# Reading a nanobody interface on an LmbE family deacetylase

## The target and its site

What is the target? It is an LmbE family N-acetylglucosaminyl deacetylase from Actinomycetota, and the chain shown may be one domain of it. Enzymes of this family typically remove acetyl groups from sugar-containing molecules.

Target sequence: MKYVCVFAHPDDEMRCLGTLLRLHAAGHELAFVTITTGDKGLPFHPPEDQARAAEIRTAEMQEVAAHFDAEYISLGREDGFVIEDADLRADLIRTLRHLNAEVLFTHWTTDYNPDHTLTAKLTTDAALLAPLSSFAPTPNPLPHTPRIWHVDPGPGHAFEPTHFVAFTPTQATRKAALIRLHRSQMDVMRTLSGGEDYADHQADHDRTTGRRLQVPHAESFRPSLTDRRIPWPSDLPPQL

What is the binder? It is a nanobody of 112 residues, with both chains numbered sequentially as shown.

Starting design: EVQLVESGGGLVQAGGSLRLSCVASGITRPPEVMAWYRQPPGNERDWVATIKGSVTVYADSVKGRFTVSRDNAKNTLYLQMNSLEPEDTATYYCFDFDNQIWGQGTLVTVSS

Modelled complex:
């Protein structure tokens, strides 16, 4: 099946990388879409580095995508300033059609970052519209509304997960290595946290989730159930 | 212990070509994923290309000019750099993703 990640910024896919490793190993096709370039993601650098920030973070996301034999598409919006407009809606519809999306991963509907929250809304809207021929003439409409999975936003956002995907310690090690390919973000987060490794922080979260299943590592999800046209998911990759 | 040693760097005129090599030692099997990076003077280290199995992926800035390949019998990763530009001036590093090991780097200078 074709799985498409739609997130606001490069590195946001870290919430589901363990699941993506399992999907890729099972022979499923993956693609990555970000709404922004993450161009504000070097907050401690001089202003002349901002155009370089977009370049750096795009290349980092392209590198992650290469590990999954996946296409990466940036919609080129400005980090921190995602708005709902007709052009972005059309771009996202066309992108989902181009990718032949069957299943989507996106942010939860409540998040600390307004770009994440709006991306979740825009993704759900585009998924409902992408099969309808009256919305944009090309590419060809999707044959079906994609299934939609929301990823765990972290604590404090009323995310009550309904589905869990366990993964092995070897996959957890590989997930951490993939997160570290976002080198620019590793440096920023180390500065903000007083020395903490960003990938280790995510690994701690995955271990906490795994305890709920009595397994070493897991990621958690909920389906989008906001419209009857969005298929109820009957499957993610099998539990162990 | 796994070690990576790059070679083949040097001075070349714009429009020229160079071939970089990265020889791995201490490995028990060829890594699945290897990559090339470059660090321009005074700048951060940039991704150049990745090879995964037989599949190759390139940064936009080098696509069509650079080719990554490997010889698993010799445990050697190559970067063929053609149509070199002054903006390609950097220290080039190979990286073994599976073992998380960097080489020491080789300097490439492209003069106009």
């Amino acid at each position: 099946m074709k799985y498409v990640c739609v997130f606001a910024h490069p590195d946001d896919e870290m919430r589901c990388l363990g699941t993506l490793l399992r999907l890729h190993a099972a022979g499923h096709e993956l693609a990555f879409v970000t709404i922004t370039t993450g161009d504000k993601g070097l907050p401690f650098h001089p202003p002349e580095d901002q155009a370089r920030a977009a370049e750096i973070r795009t290349a980092e996301m392209q590198e992650v995508a290469a590990h999954f034999d996946a296409e990466y598409i940036s919609l080129g919006r400005e980090d921190g300033f995602v708005i709902e407009d007709a052009d972005l809606r059309a771009d996202l519809i066309r992108t989902l059609r181009h990718l032949n999306a069957e299943v989507l991963f996106t942010h939860w509907t409540t998040d600390y970052n307004p770009d994440h929250t709006l991306t979740a809304k825009l993704t759900t809207d585009a998924a409902l519209l992408a099969p309808l021929s009256s919305f944009a003439p090309t590419p060809n409409p999707l044959p079906h509304t994609p299934r939609i999975w929301h990823v765990d936003p972290g604590p404090g956002h009323a995310f009550e997960p309904t589905h869990f995907v366990a993964f092995t310690p070897t996959q957890a090690t590989r997930k951490a290595a993939l997160i570290r390919l976002h080198r620019s973000q590793m440096d920023v987060m180390r500065t903000l946290s007083g020395g903490e490794d960003y990938a280790d922080h995510q690994a701690d979260h995955d271990r906490t989730t795994g305890r709920r299943l009595q397994v070493p590592h897991a990621e958690s999800f909920r389906p989008s159930l906001t419209d009857r046209r969005i298929p109820w998911p009957s499957d993610l990759p099998p539990q162990l | 212990e796994v070690q990576l040693v790059e070679s083949g760097g040097g001075l070349v005129q714009a429009g020229g070509s160079l071939r970089l090599s990265c020889v791995a030692s201490g490995i028990t099997r060829p890594p699945e994923v290897m990559a090339w990076y470059r660090q321009p003077p005074g700048n951060e280290r940039d991704w150049v290309a990745t090879i995964k199995g037989s599949v190759t992926v390139y940064a936009d800035s080098v696509k069509g000019r650079f080719t990554v390949s490997r010889d698993n019998a010799k445990n050697t990763l190559y970067l063929q750099m053609n149509s070199l530009e002054p903006e390609d001036t950097a220290t080039y590093y190979c990286f073994d993703f599976d073992n998380q090991i960097w080489g020491q780097g080789t300097l490439v200078t492209v003069s106009s």

Every structure and every outcome below is computed; nobody has measured any of this binding.

Where does the nanobody sit? The modelled site is mostly helical. Target His67 lies where the three CDRs meet, touched by binder Val33, Lys52 and Phe97. To one side are target Arg174, Ala177, Leu178 and Leu181, a largely greasy patch with a positive charge at its edge. To the other are target Ala66 and the acidic Asp69. Binder framework residues Tyr37, Trp47 and Asp60 reach target Glu63 and Gln62. The starting design is the first incumbent, the design each mutant must beat.

## CDR1 and CDR3

Is predicted binding preserved, improved or reduced following Val33Ile? Binder Val33, in CDR1, rests against target His67.

Result: Reduced, by a plain margin in the prediction, so the incumbent stays. The model gives no reliable placement for Ile33. The replacement is just as nonpolar but larger, so a tight fit beside His67 is a possible reason.

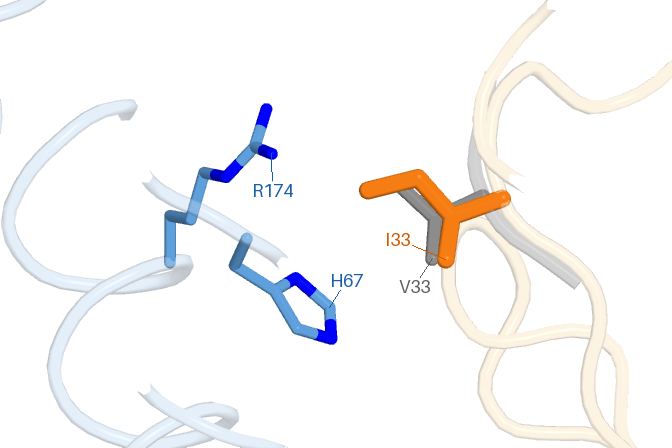
Close-up of Val33Ile with target His67 and Arg174; the old side chain is gray, the new one orange and the target blue. Here and below, any dashes link polar atoms that lie close in one sampled model; the text counts only contacts that most of the models share.

True or false: with Phe97Trp, the binder is no longer expected to bind as well as the incumbent. Binder Phe97, in CDR3, packs against target His67, Arg174, Ala177, Leu178 and Leu181.

Result: True; predicted binding falls by a large margin, and Phe97 stays. The position of Trp97 is uncertain. Trp keeps the aromatic character but adds bulk, which this pocket may not accommodate.

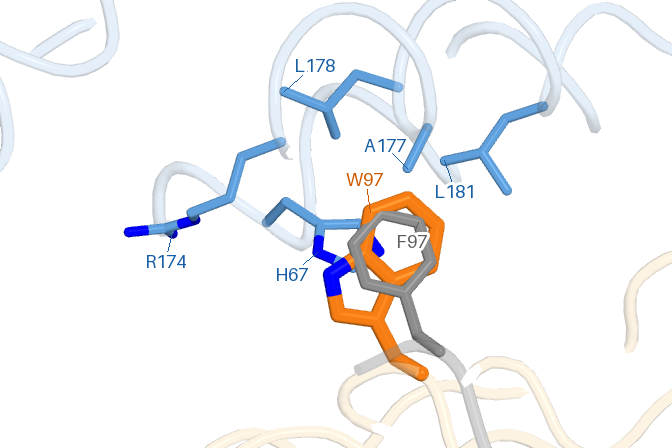
Close-up of Phe97Trp with target His67, Arg174, Ala177, Leu178 and Leu181.

I'm deciding whether to order the Ala35Val mutant. Is it predicted to bind better or worse than the incumbent? Binder Ala35, in CDR1, makes only marginal contact with target Glu63.

Result: Better; predicted binding improves plainly, and Val35 is carried forward. The contact with Glu63 remains just as slight, so the listed contacts don't explain the gain. Val's larger nonpolar side chain may help by filling space within the binder.

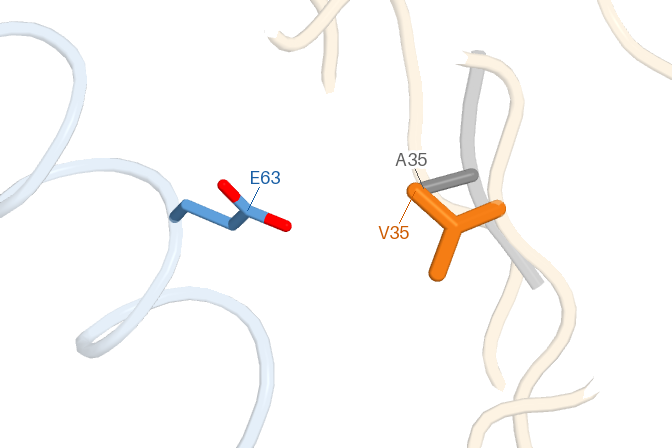
Close-up of Ala35Val with target Glu63.

When you have a moment, how does the Gln100Tyr mutant compare with the incumbent in predicted affinity? Binder Gln100, in CDR3, lightly grazes target Ala177.

Result: It falls far short in the prediction, and Gln100 stays. Tyr100 has no dependable modelled position, so the contacts offer no explanation. The extra aromatic bulk may be hard to fit here.

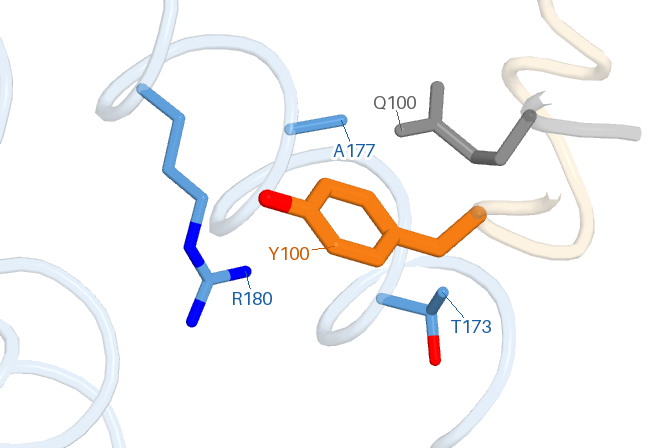
Close-up of Gln100Tyr with target Thr173, Ala177 and Arg180.

Does predicted binding survive Phe97His intact? Binder Phe97 still covers target His67, Arg174, Ala177, Leu178 and Leu181.

Result: No, it weakens greatly in the prediction, and the incumbent is unchanged. His97 cannot be placed with confidence. His is aromatic but smaller and more polar than Phe, probably a poorer partner for the leucines and alanine.

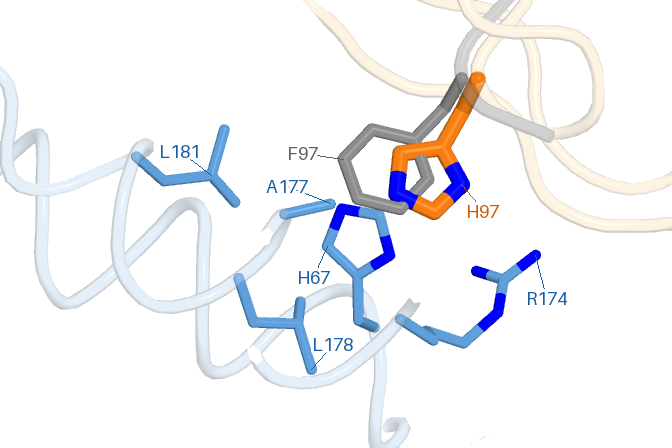
Close-up of Phe97His, laid onto the earlier design's pose, with target His67, Arg174, Ala177, Leu178 and Leu181.

Is the Phe97Met mutant predicted to be worse at binding than the incumbent? The residue being exchanged is again the Phe that packs against target His67, Arg174, Ala177, Leu178 and Leu181.

Result: Yes, it is much worse in the prediction, and Phe97 remains. No trustworthy position emerges for Met97. Met is nonpolar but lacks an aromatic ring, so greasiness alone probably isn't enough here.

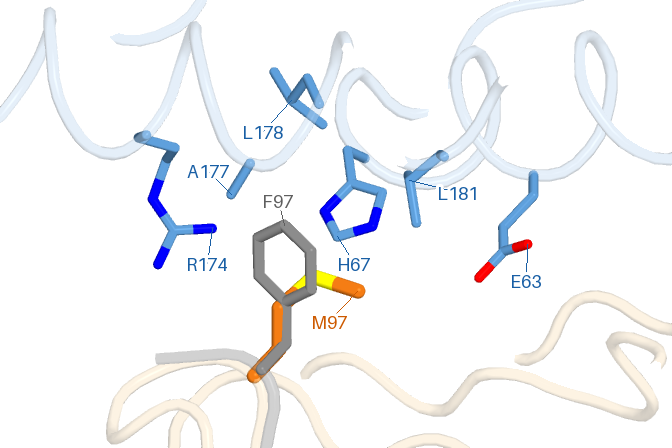
Close-up of Phe97Met, laid onto the earlier design's pose, with target Glu63, His67, Arg174, Ala177, Leu178 and Leu181.

## CDR2 and CDR1

Is predicted binding preserved, improved or reduced following Lys52Thr? Binder Lys52, in CDR2, forms a salt bridge with target Asp69, hydrogen bonds to target His24 and to the backbone of target His67, and packs on His67.

Result: Reduced, by a large predicted margin, so Lys52 stays. Thr52 has no well-defined modelled contacts. The replacement is short and uncharged, so it cannot form the salt bridge with Asp69, a likely part of the loss.

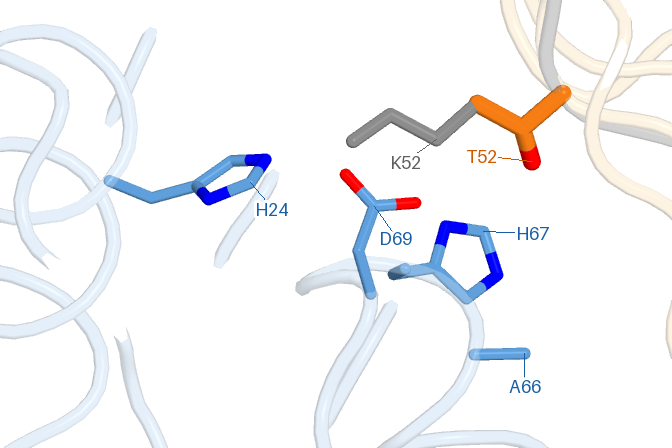
Close-up of Lys52Thr, laid onto the earlier design's pose, with target His24, Ala66, His67 and Asp69.

True or false: with Thr50Arg, the binder is no longer expected to bind as well as the incumbent. Binder Thr50, in CDR2, only skims target Glu63.

Result: True; it is predicted to bind far less well, and Thr50 stays. Although Arg could in principle attract the acidic Glu63, the model places it without confidence. Its size may be the problem at a position filled by a small residue.

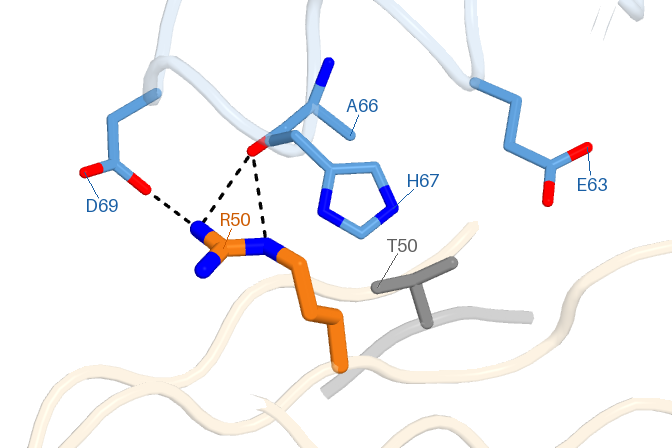
Close-up of Thr50Arg with target Glu63, Ala66, His67 and Asp69.

I'm deciding whether to order the Val35Asn mutant. Is it predicted to bind better or worse than the incumbent? Binder Val35, carried forward earlier, has just a slight contact with target Glu63.

Result: Worse; predicted binding drops sharply, and Val35 stays. Asn35 touches Glu63 as lightly as before. Elsewhere, binder Trp47 gains packing on target Ala59 and Thr50 on target Ala66, while binder Glu44 comes near the like-charged target Asp49. These shifts don't clearly explain the size of the drop; a polar side chain may simply suit position 35 less well.

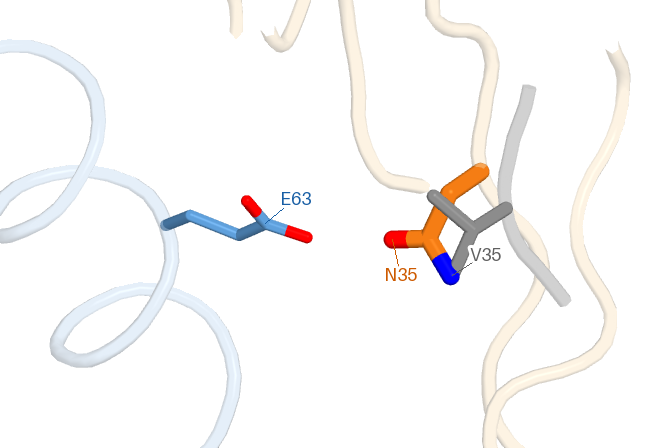
Close-up of Val35Asn with target Glu63.

When you have a moment, how does the Val57Tyr mutant compare with the incumbent in predicted affinity? Binder Val57, in CDR2, packs on target Ala66.

Result: It outperforms the incumbent plainly in the prediction, and Tyr57 is carried forward. Tyr57 keeps the packing on Ala66 and adds a hydrogen bond to target Asp69. That added polar contact is a likely source of the gain.

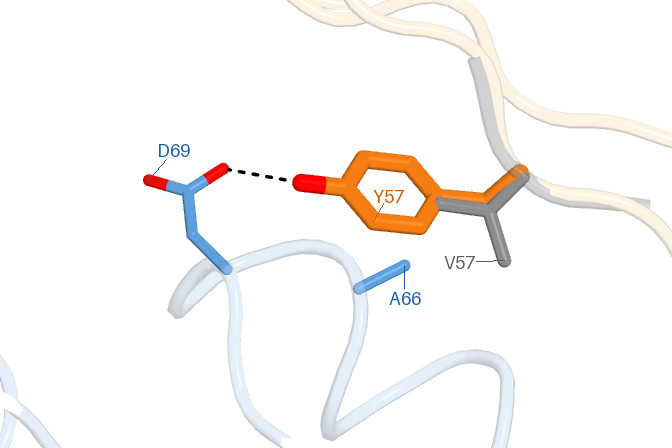
Close-up of Val57Tyr with target Ala66 and Asp69.

## All three CDRs

Does predicted binding survive Asp98Tyr intact? Binder Asp98, in CDR3, forms a salt bridge with target Arg174.

Result: No, it weakens greatly in the prediction, and Asp98 stays. Tyr98 packs on Arg174 instead. Binder Val33 and Lys52 also lose their packing on target His67, and Phe97 loses its packing on Arg174. Swapping a negative charge for a neutral ring removes the salt bridge, which probably contributes.

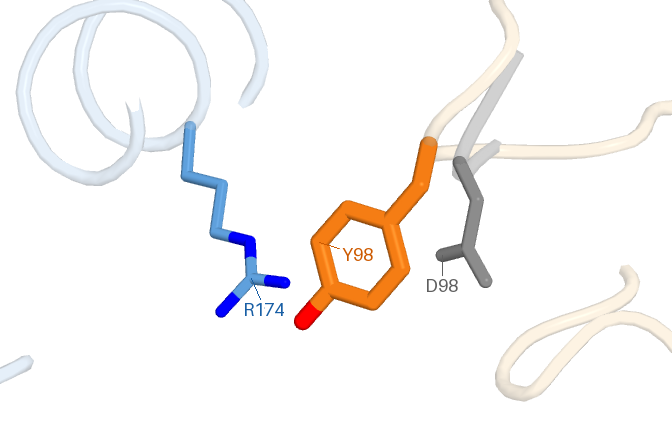
Close-up of Asp98Tyr with target Arg174.

Is the Val33Gln mutant predicted to be worse at binding than the incumbent? Binder Val33 packs on target His67.

Result: Yes, it is much worse in the prediction, so Val33 stays. Gln33 still packs on His67 and even gains a hydrogen bond to it. The added contact evidently doesn't compensate; a longer, polar side chain may be a poor match for this spot.

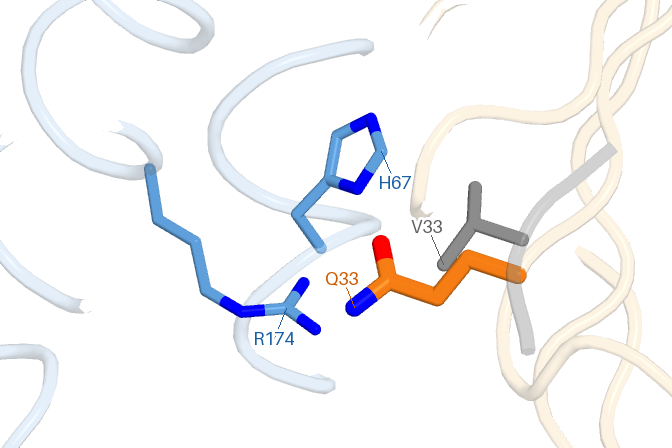
Close-up of Val33Gln with target His67 and Arg174.

Is predicted binding preserved, improved or reduced following Tyr57Glu? Binder Tyr57 packs on target Ala66 and hydrogen bonds to target Asp69.

Result: Reduced, by a large predicted margin, and Tyr57 stays. Glu57 has no clear modelled position. Its negative charge would probably be unwelcome near the acidic Asp69.

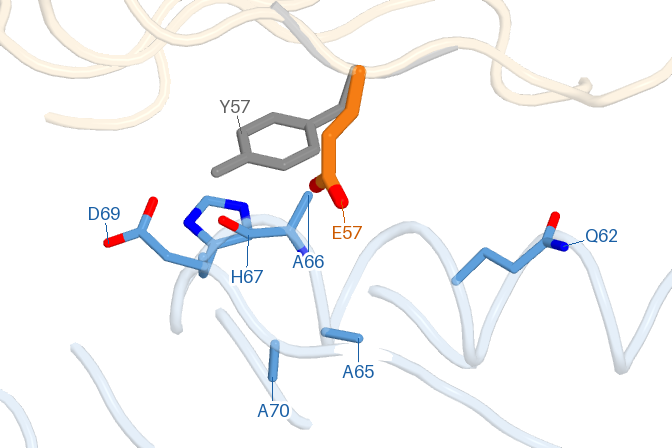
Close-up of Tyr57Glu, laid onto the earlier design's pose, with target Gln62, Ala65, Ala66, His67, Asp69 and Ala70.

True or false: with Tyr57Phe, the binder is no longer expected to bind as well as the incumbent. The same two contacts are at stake, packing on target Ala66 and a hydrogen bond to target Asp69.

Result: True; it is predicted to bind plainly less well, so Tyr57 remains. Phe57 packs on both Ala66 and Asp69 but has no hydroxyl, and the hydrogen bond is gone. Losing that bond is the likely reason.

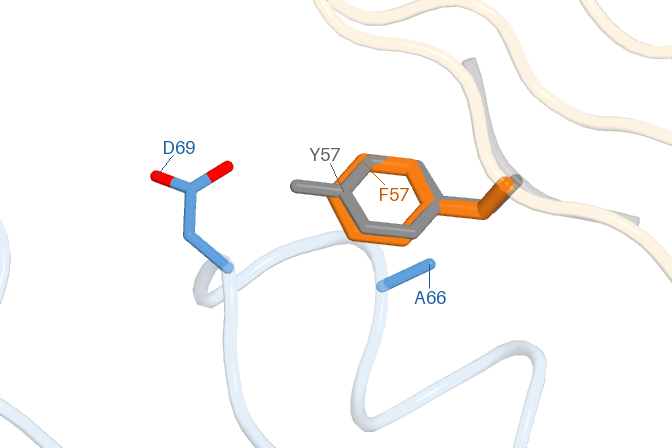
Close-up of Tyr57Phe with target Ala66 and Asp69.

I'm deciding whether to order the Lys52His mutant. Is it predicted to bind better or worse than the incumbent? In the current incumbent, binder Lys52 packs on target His67 and keeps its salt bridge with target Asp69.

Result: Worse; predicted binding drops sharply, and Lys52 stays. His52 is not placed reliably. His is shorter than Lys and often uncharged, so it is probably a weaker partner for Asp69.

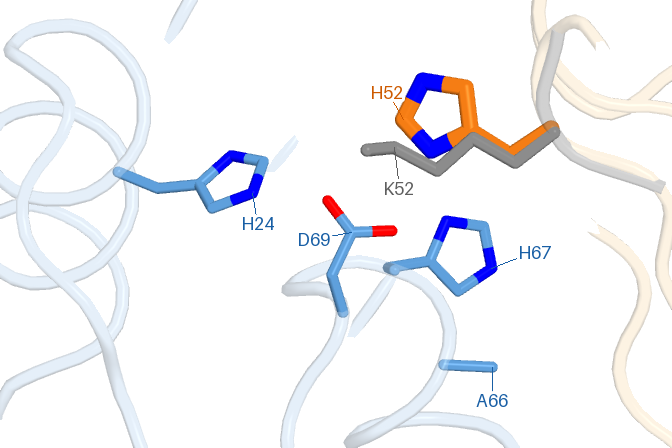
Close-up of Lys52His, laid onto the earlier design's pose, with target His24, Ala66, His67 and Asp69.

When you have a moment, how does Val35Asn compare with the incumbent in predicted affinity, now that Tyr57 is present? Binder Val35 still makes only a faint contact with target Glu63.

Result: It falls plainly short in the prediction, though by less than in the earlier background, and Val35 stays. Asn35 contacts Glu63 no more than Val35 does, so the contacts again leave the drop unexplained. Polarity at this position remains a plausible cause.

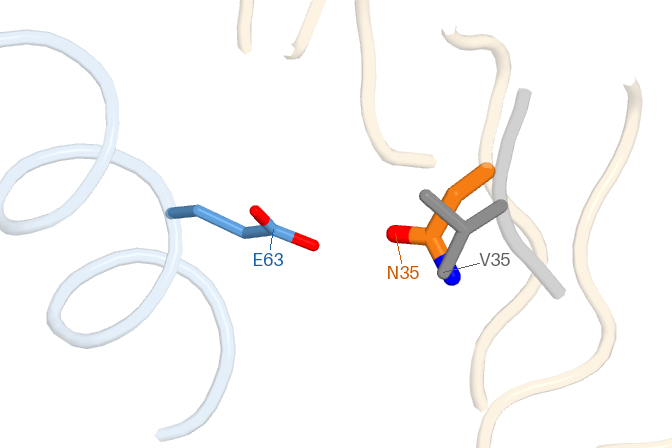
Close-up of Val35Asn in the Tyr57 background, with target Glu63.

## The final design

Which design leads at the end? It is the starting nanobody with two replacements, Ala35Val and Val57Tyr, and it is predicted to bind far better than the start.

Final design: EVQLVESGGGLVQAGGSLRLSCVASGITRPPEVMVWYRQPPGNERDWVATIKGSVTYYADSVKGRFTVSRDNAKNTLYLQMNSLEPEDTATYYCFDFDNQIWGQGTLVTVSS

Its modelled interface is confident. Binder Phe97 fills the patch around target Leu178 and Leu181, Asp98 pairs with target Arg174, Lys52 pairs with target Asp69, and Tyr57 hydrogen bonds to that same Asp69.

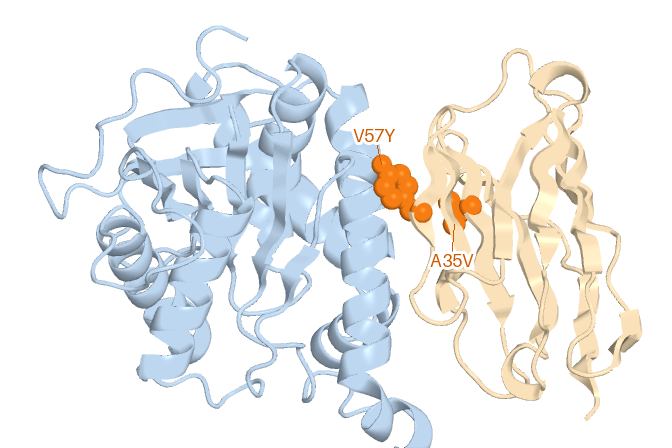
The whole final complex, with the target pale blue, the binder pale orange, and the side chains that differ from the start as orange spheres.

## What this target wants from a binder

Which positions carry the interface, and what does each need? The predictions favor Phe at binder position 97, against target His67, Arg174, Ala177, Leu178 and Leu181; Trp, His and Met all fare much worse. They favor a negative charge at 98 to meet target Arg174, and Lys at 52 to meet target Asp69. At 57, they favor Tyr, which combines packing on target Ala66 with a hydrogen bond to Asp69.

What about the quieter positions? Val is favored at 33, over both larger Ile and polar Gln, and at 35, over both smaller Ala and polar Asn. The contacts do not explain the preference at 35.

What should be avoided? The predictions disfavor negative charge at 57, loss of the Lys at 52, and the bulky replacements tried at 50 and 100. Many of the losing mutants lack a confident pose, so the reasons for their losses stay tentative. Binder Tyr37, Trp47 and Asp60 also touch the target, but no replacement tests them. Binder Glu44, close to target Asp49 and Asp187, is an untested like-charge contact that may be worth exploring.